# Side-chain substitutions in a minibinder against a winged helix-turn-helix regulator

The surface covered by the binder, on a winged helix-turn-helix transcriptional regulator from Halovulum dunhuangense, combined exposed hydrophobic side chains with a cluster of basic ones. Two helices of the 66-residue minibinder lay across it. All structures and binding outcomes described here came from computation, not measurement.

Target sequence: MANSDLPATVSPSPIEGPTLHLENWTIDLNERVVFDTGKNVVHLTPSEFDLLKYFLRNAGRVVSRAEIVAAIRDGRSVADLRIVDGLVVRLRRKLVRPDGTPIPIRSVRGSGYVLTMKGFR

Starting binder sequence: MEGWSEEEKRLYREFLRLRGQMDKVFDELDNRPGLSEEERYEMLKRVQELLEQMYAVRDELKRAQQ

A model of the two together, with the target as the first chain:
Amino acid sequence: MANSDLPATVSPSPIEGPTLHLENWTIDLNERVVFDTGKNVVHLTPSEFDLLKYFLRNAGRVVSRAEIVAAIRDGRSVADLRIVDGLVVRLRRKLVRPDGTPIPIRSVRGSGYVLTMKGFR
Amino acid sequence: MEGWSEEEKRLYREFLRLRGQMDKVFDELDNRPGLSEEERYEMLKRVQELLEQMYAVRDELKRAQQ
């Protein structure tokens, strides 16, 4: 954890257990909590958090809607895979960068979604 | 990877290797029974280290593509 840009206070409140840093978000996988750049909690539903975790685990790989459903619905089949689209929309709306752009989850027509590693410029 | 230099291909393969290692740690976190709190802590620390390395490789790849 090499975040030397923190304010002058050395460790204002250590976060219990290790966390992950994705873009401007801090993700606590153990407590299932996400913080933004202002250290405010980003409130995700269980399915939204599981989706974020799945994208993180597969960073840079296009994942299909069927793969996403299998990962976050405990293998339960659904009649309409388009429920994934709604989850992605909600996740992108909740995880917005300081410049106003959403978390870089991109739709790949005919294939699914990808959490890109390039980011927006 | 069409049109990529050998350096760009090497960096991308390194990225994929790191992601594969991270996926295996996630598999253990999710599926291995009887993990102690200390074991969970070390695995999560490993995931963070791998994620940081993946971003470093991506940044290097971006520079090689300029």
């Amino acid at each position: 954890m090499a975040n030397s840009d923190l304010p002058a206070t050395v460790s204002p409140s250590p976060i219990e257990g290790p966390t992950l840093h994705l873009e401007n978000w801090t993700i606590d996988l153990n407590e299932r909590v996400v913080f933004d750049t202002g250290k405010n909690v980003v409130h995700l539903t269980p399915s939204e958090f599981d989706l974020l975790k799945y994208f993180l685990r597969n960073a840079g790989r296009v994942v299909s809607r069927a793969e996403i459903v299998a990962a976050i619905r405990d293998g339960r089949s659904v009649a309409d895979l388009r429920i994934v689209d709604g989850l992605v929309v909600r996740l992108r709306r909740k995880l917005v960068r300081p410049d106003g752009t959403p978390i870089p989850i991109r739709s790949v027509r005919g294939s699914g979604y990808v959490l890109t590693m390039k980011g927006f410029r | 990877m069409e049109g990529w230099s050998e350096e760009e291909k090497r960096l991308y393969r390194e990225f994929l290797r790191l992601r594969g290692q991270m996926d295996k740690v996630f598999d253990e976190l999710d599926n291995r029974p009887g993990l102690s709190e200390e074991e969970r802590y070390e695995m999560l620390k490993r995931v963070q280290e791998l994620l940081e390395q993946m971003y470093a490789v991506r940044d290097e790849l971006k520079r090689a593509q300029q």

Initially, the binder's first helix faced the target's K53, L56, R57 and R61, while its second ran from the target's P18 and L20 to M117. Each trial modified the reference, meaning the best design up to that point.

## 1. E37N and L61H

Neither E37 nor L61, both on the binder's second helix, had steady target contact. The variant was predicted to bind more tightly and became the reference. N37 remained uninvolved, but H61 hydrogen-bonded to the backbone of target G119 and packed against F120, as the binder's Y12 and F15 now did too. Recruiting this end of the target probably helped.

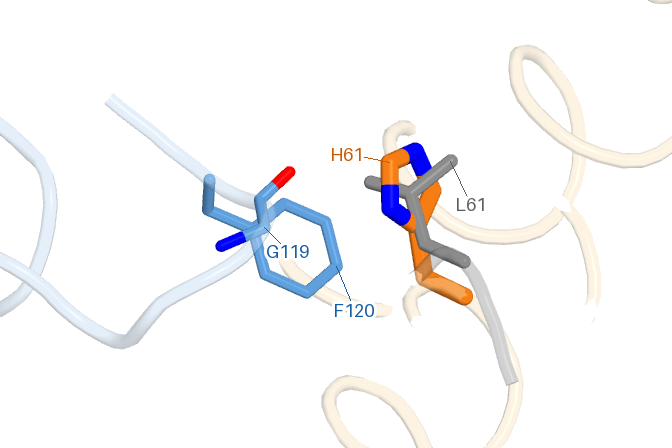
Binder substitution L61H beside target G119 and F120, with the old side chain gray, the new one orange and target residues blue. Only one of the repeated predictions is pictured each time, with dashes for its possible hydrogen bonds; the text follows the consensus of the predictions, so the two can differ.

## 2. F26R, D30G and L44M

On the first helix, F26 rested against target L29, K53 and R57, and D30 formed salt bridges with the latter two; second-helix L44 touched target P18, L29 and N30. Predicted binding was far weaker, and the variant was discarded. No reliable pose emerged. Adding a positive charge and removing a negative one beside basic residues plausibly caused repulsion.

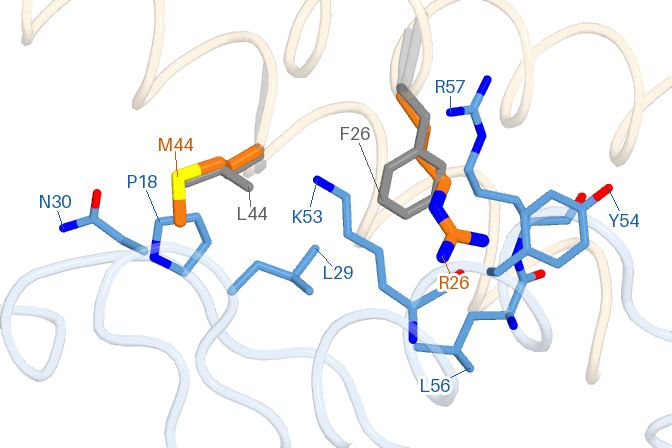
F26R and L44M overlaid on the earlier pose, near target P18, L29, K53 and R57.

## 3. F26Y and E52P

The binder's F26 lay against target L29, K53 and R57, whereas E52 only grazed target H21. This pair was predicted to bind much more weakly, with no dependable placement. Proline may have disrupted the second helix, or the tyrosine hydroxyl may have been difficult to bury.

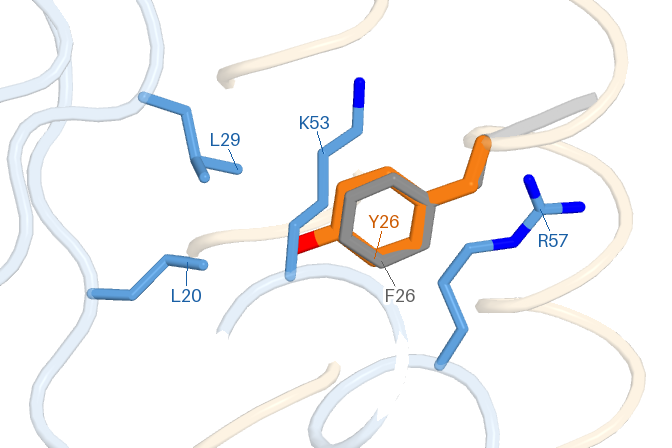
F26Y overlaid on the earlier pose, among target L20, L29, K53 and R57.

## 4. Y12L, R19D and Y41S

Binder Y12 contacted target F120, and Y41 covered target G17 and P18. Binder R19 lay along target N58 and A59, hydrogen-bonding to the A59 backbone. The variant was predicted to bind far more weakly and could not be positioned with confidence. Losing aromatic packing at both ends of the site may have been responsible, though the aspartate could have contributed.

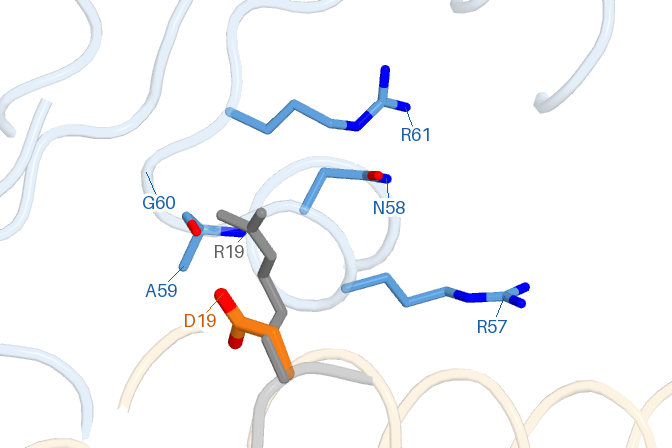
R19D overlaid on the earlier pose, beside target residues R57 to R61.

## 5. D23I and R58L

The binder's D23 made a salt bridge and a backbone hydrogen bond with target R57, while its R58 packed against target M117, K118 and F120. Much weaker binding was predicted, and the pose was unresolved. Each substitution replaced a charged interface residue with a hydrophobic one, and this trial alone could not separate their effects.

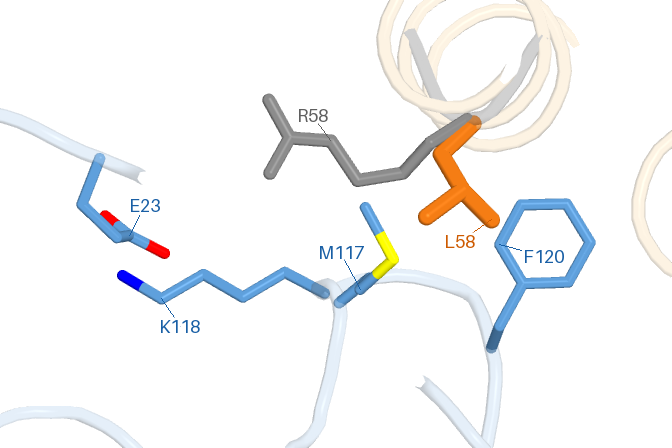
R58L overlaid on the earlier pose, near target M117, K118 and F120.

## 6. R19S, D23I and L44V

Binder R19 touched target N58 and A59, D23 paired with target R57, and L44 met target P18, L29 and N30. Together, the substitutions were predicted to bind far more tightly, and all were carried forward.

S19 hydrogen-bonded to target R61, I23 packed against R57 and R61, and V44 settled on P18 and T19. Binder F15 also reached target G60 and F26 reached L56, although D30 lost its bridge to R57. Serine probably relieved crowding and repulsion near target R61, while isoleucine could cover the arginines' aliphatic stems. Since D23I was accommodated here, R58L became the likelier liability in trial 5.

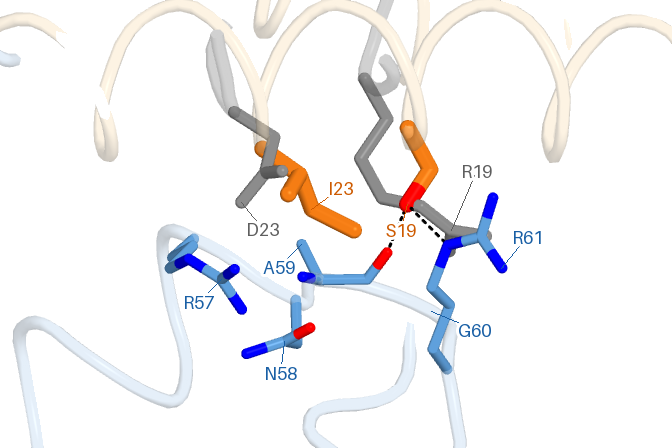
R19S and D23I beside target residues R57 to R61.

## 7. L16F, S19Y and V44Y

Binder L16 brushed target R61, S19 hydrogen-bonded to it, and V44 sat on target P18 and T19. With three aromatic replacements, the design was predicted to bind much more weakly. It had no credible pose, perhaps because the rings were too bulky for the close approach at positions 19 and 44.

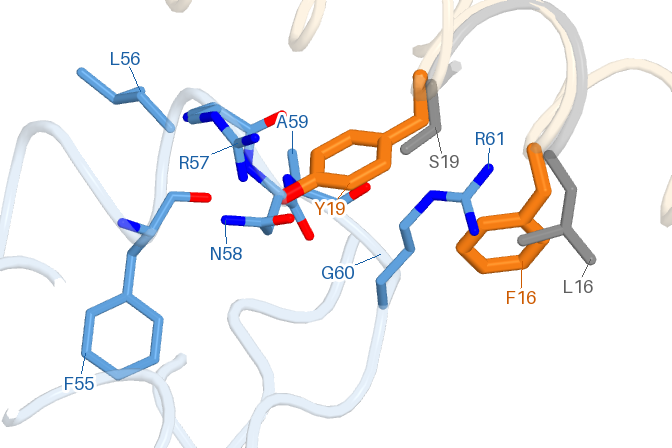
S19Y and L16F overlaid on the earlier pose, near target R57, G60 and R61.

## 8. L51G, Y55F and H61A

On the binder's second helix, L51 and Y55 both touched target L22, Y55 also met M117, and H61 engaged G119 and F120. Predicted binding weakened sharply, leaving the binder's placement uncertain. All three substitutions removed atoms from contacting side chains, and glycine may also have destabilized the helix.

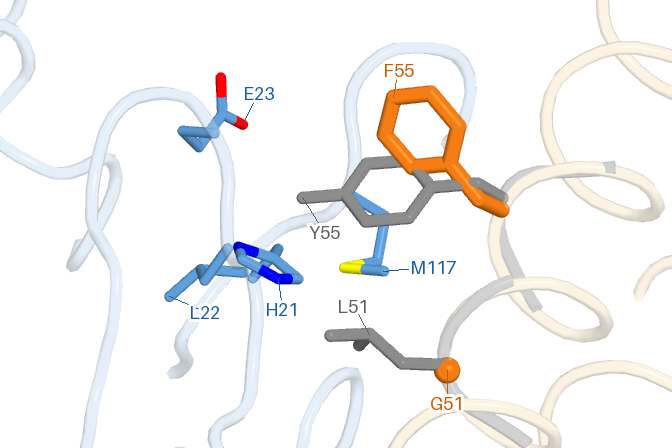
Y55F and L51G overlaid on the earlier pose, near target H21, L22 and M117.

## 9. G20Q and F26L

Binder G20 had only marginal contact with target R61, while F26 nestled among target L29, K53, L56 and R57. The variant was predicted to bind far more weakly, and no convincing complex formed. Leucine may have underfilled the ring's space, although glutamine could also have crowded target R61.

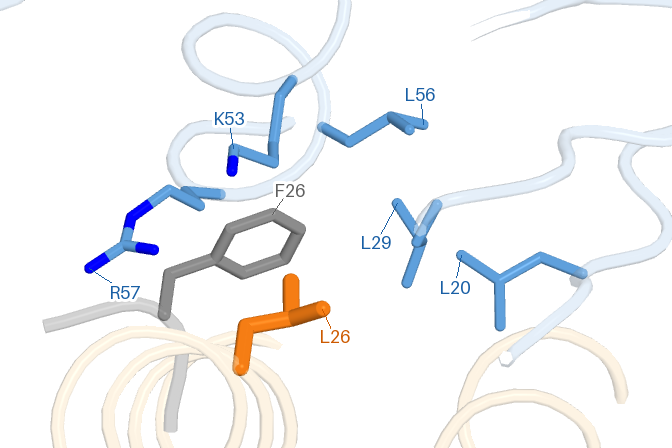
F26L among target L20, L29, K53, L56 and R57.

## 10. S19N and Q48N

Binder S19 hydrogen-bonded to target R61; Q48 packed on the target's L20–H21 strand and bonded to the H21 backbone. Much weaker binding was predicted, so neither substitution was kept. N19 bonded instead to the backbone of target R57, and N48 to those of T19 and H21, while binder Y55 left target L22. The new hydrogen bonds apparently failed to compensate for lost packing and the lost R61 interaction.

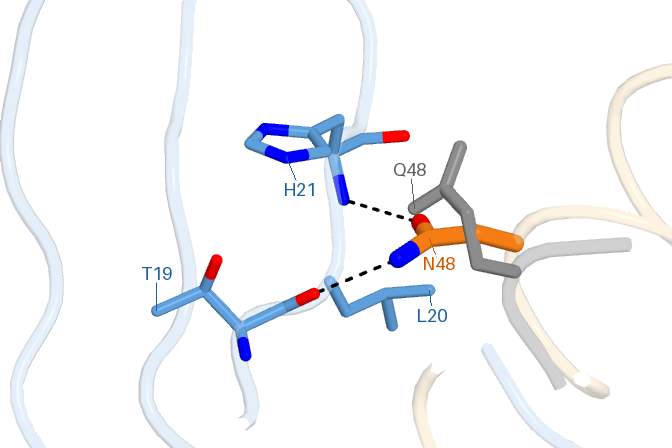
Q48N beside target T19, L20 and H21.

## 11. I23Y and D27E

The binder's I23 lay on target R57 and R61, and D27 formed a salt bridge with R57. This variant was predicted to bind more weakly. Y23 contacted target R57 and N58, E27 scarcely reached R57, and binder S19 lost its bond to R61. Although binder D30 regained its bridge to R57, the larger side chains seemed to disturb the fit around both arginines.

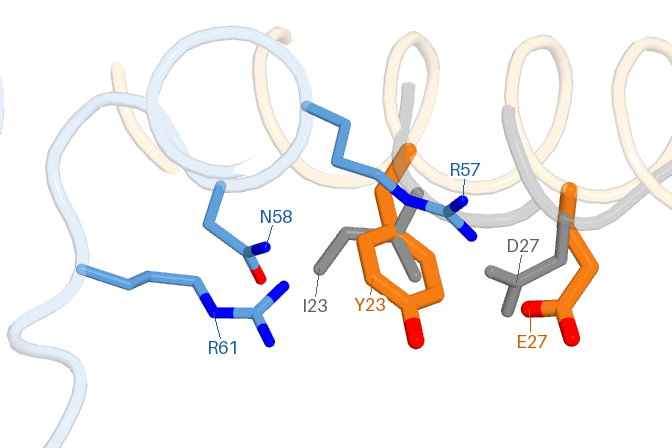
I23Y and D27E near target R57, N58 and R61.

## 12. L16K and D27Q

Binder L16 lay at the edge of target R61, and D27 paired with target R57. Weaker binding was predicted, leaving the reference unchanged. K16 was just as peripheral, and Q27 made only slight contact with R57. The missing salt bridge, shared with trial 11, offered a likely explanation, though lysine also added positive charge near R61.

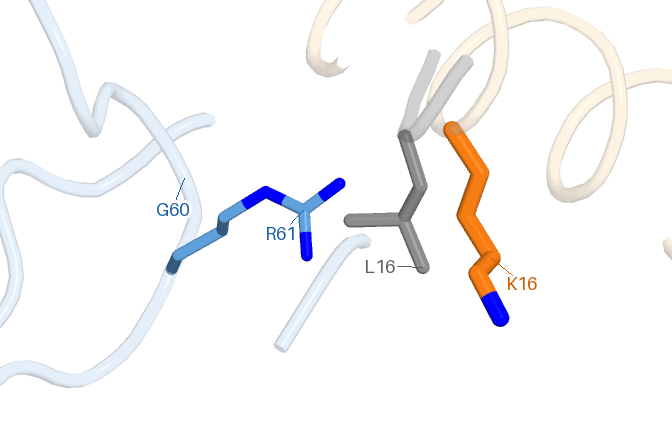
L16K near target G60 and R61.

## 13. S19T and F26L

Binder S19 supplied a hydrogen bond to target R61, and F26 contacted target L29, K53, L56 and R57. The pair was predicted to bind far more weakly and yielded no trustworthy pose. Every replacement of F26 had now accompanied a large decline, suggesting that phenylalanine mattered, although it was never changed alone.

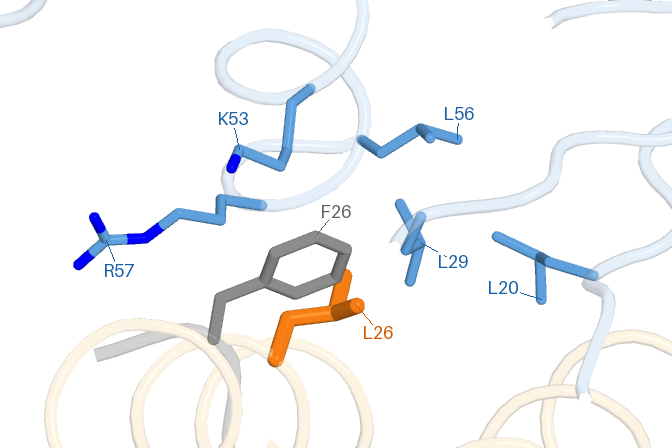
F26L surrounded by target L20, L29, K53, L56 and R57.

## 14. M22N and K24A

On the binder's first helix, M22 packed against target R57, whereas K24 had no persistent contact. The variant was predicted to bind more tightly and replaced the reference. N22 hydrogen-bonded to the backbone of target L56 and R57, A24 stayed clear, and binder H61 stopped packing on target F120. The amide probably satisfied exposed carbonyls at the end of the target helix; removing a lysine may also have helped.

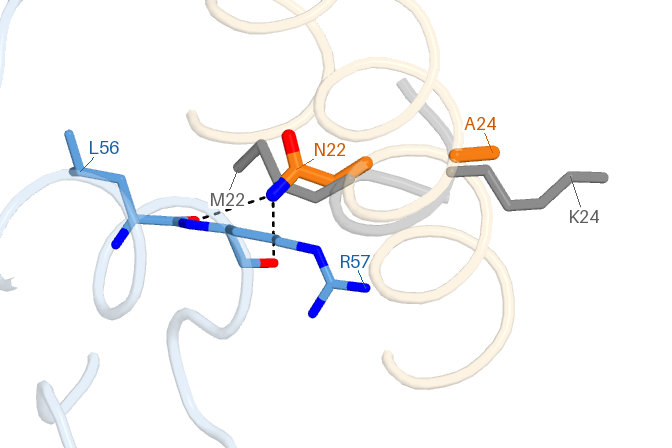
M22N and K24A, with target L56 and R57.

## 15. N22D and Y41I

Binder N22 bonded to the backbone of target L56 and R57, and Y41 rested on target P18. Predicted binding became far weaker. The pose shifted, with D22 hardly touching its former partners and I41 contacting target G17 and P18. Aspartate cannot normally donate hydrogen bonds to carbonyls, which plausibly explained the decline, although the loss of tyrosine could not be discounted.

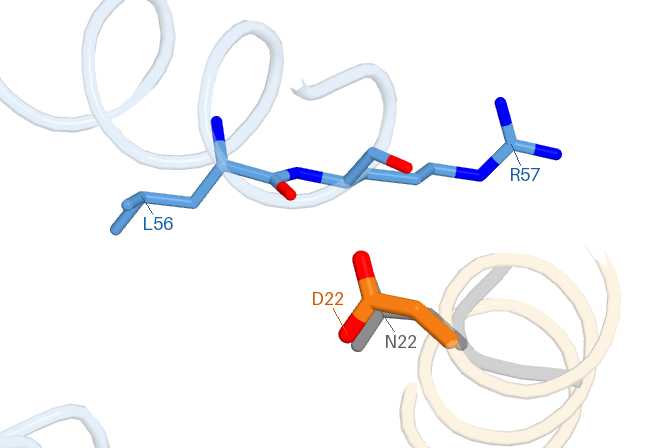
N22D beside target L56 and R57.

## 16. E52N and D59Q

Neither E52 nor D59, on the binder's second helix, touched the target consistently. The variant was predicted to bind more tightly, and both substitutions were retained. N52 merely skimmed target F120 and Q59 remained free, so their contacts did not explain the gain.

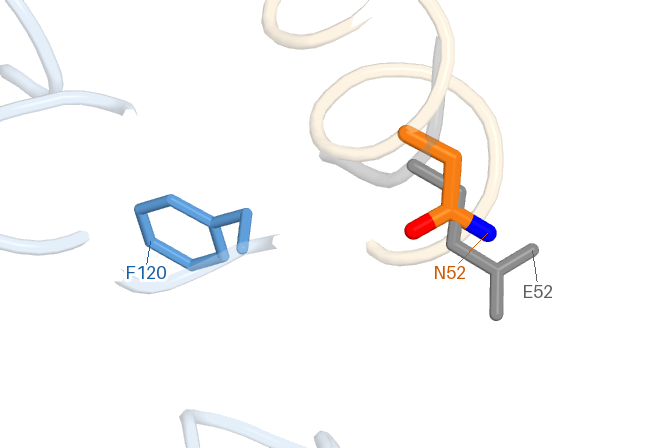
E52N near target F120.

## The final design and the target's preferences

Trial 16 gave the best design overall, combining R19S, M22N, D23I, K24A, E37N, L44V, E52N, D59Q and L61H. It had a confidently modelled interface and was predicted to bind far more tightly than the starting design.

Final binder sequence: MEGWSEEEKRLYREFLRLSGQNIAVFDELDNRPGLSNEERYEMVKRVQELLNQMYAVRQEHKRAQQ

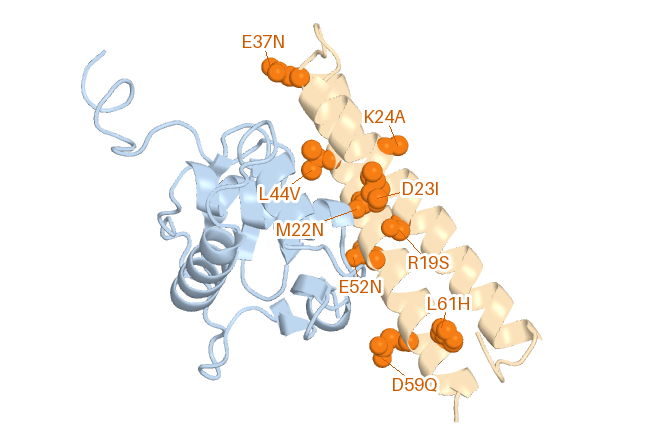
The final complex, with the target pale blue, the binder pale orange and side chains that differ from the start as orange spheres.

Because substitutions were always combined, preferences at single positions remained inferences. On the binder's first helix, the predictions favored phenylalanine at 26 against target L29, K53, L56 and R57, with aspartates at 27 and 30 pairing with target R57 and K53. They also favored a small hydroxyl at 19 for target R61, an amide donor at 22 for the L56–R57 backbone, and a branched hydrophobe at 23 across the two arginines.

On the second helix, they favored Y41 and a compact V44 over target P18, with V47 and Q48 along the target's L20–H21 strand. The binder's L51, M54, Y55 and R58, joined by first-helix F15, covered the patch around target M117 and F120. The predictions argued against added positive charge facing the basic cluster, bulky rings at binder positions 19, 23 or 44, aspartate at 22, proline or glycine within the second helix, and shrinking the large side chains that carried the packing.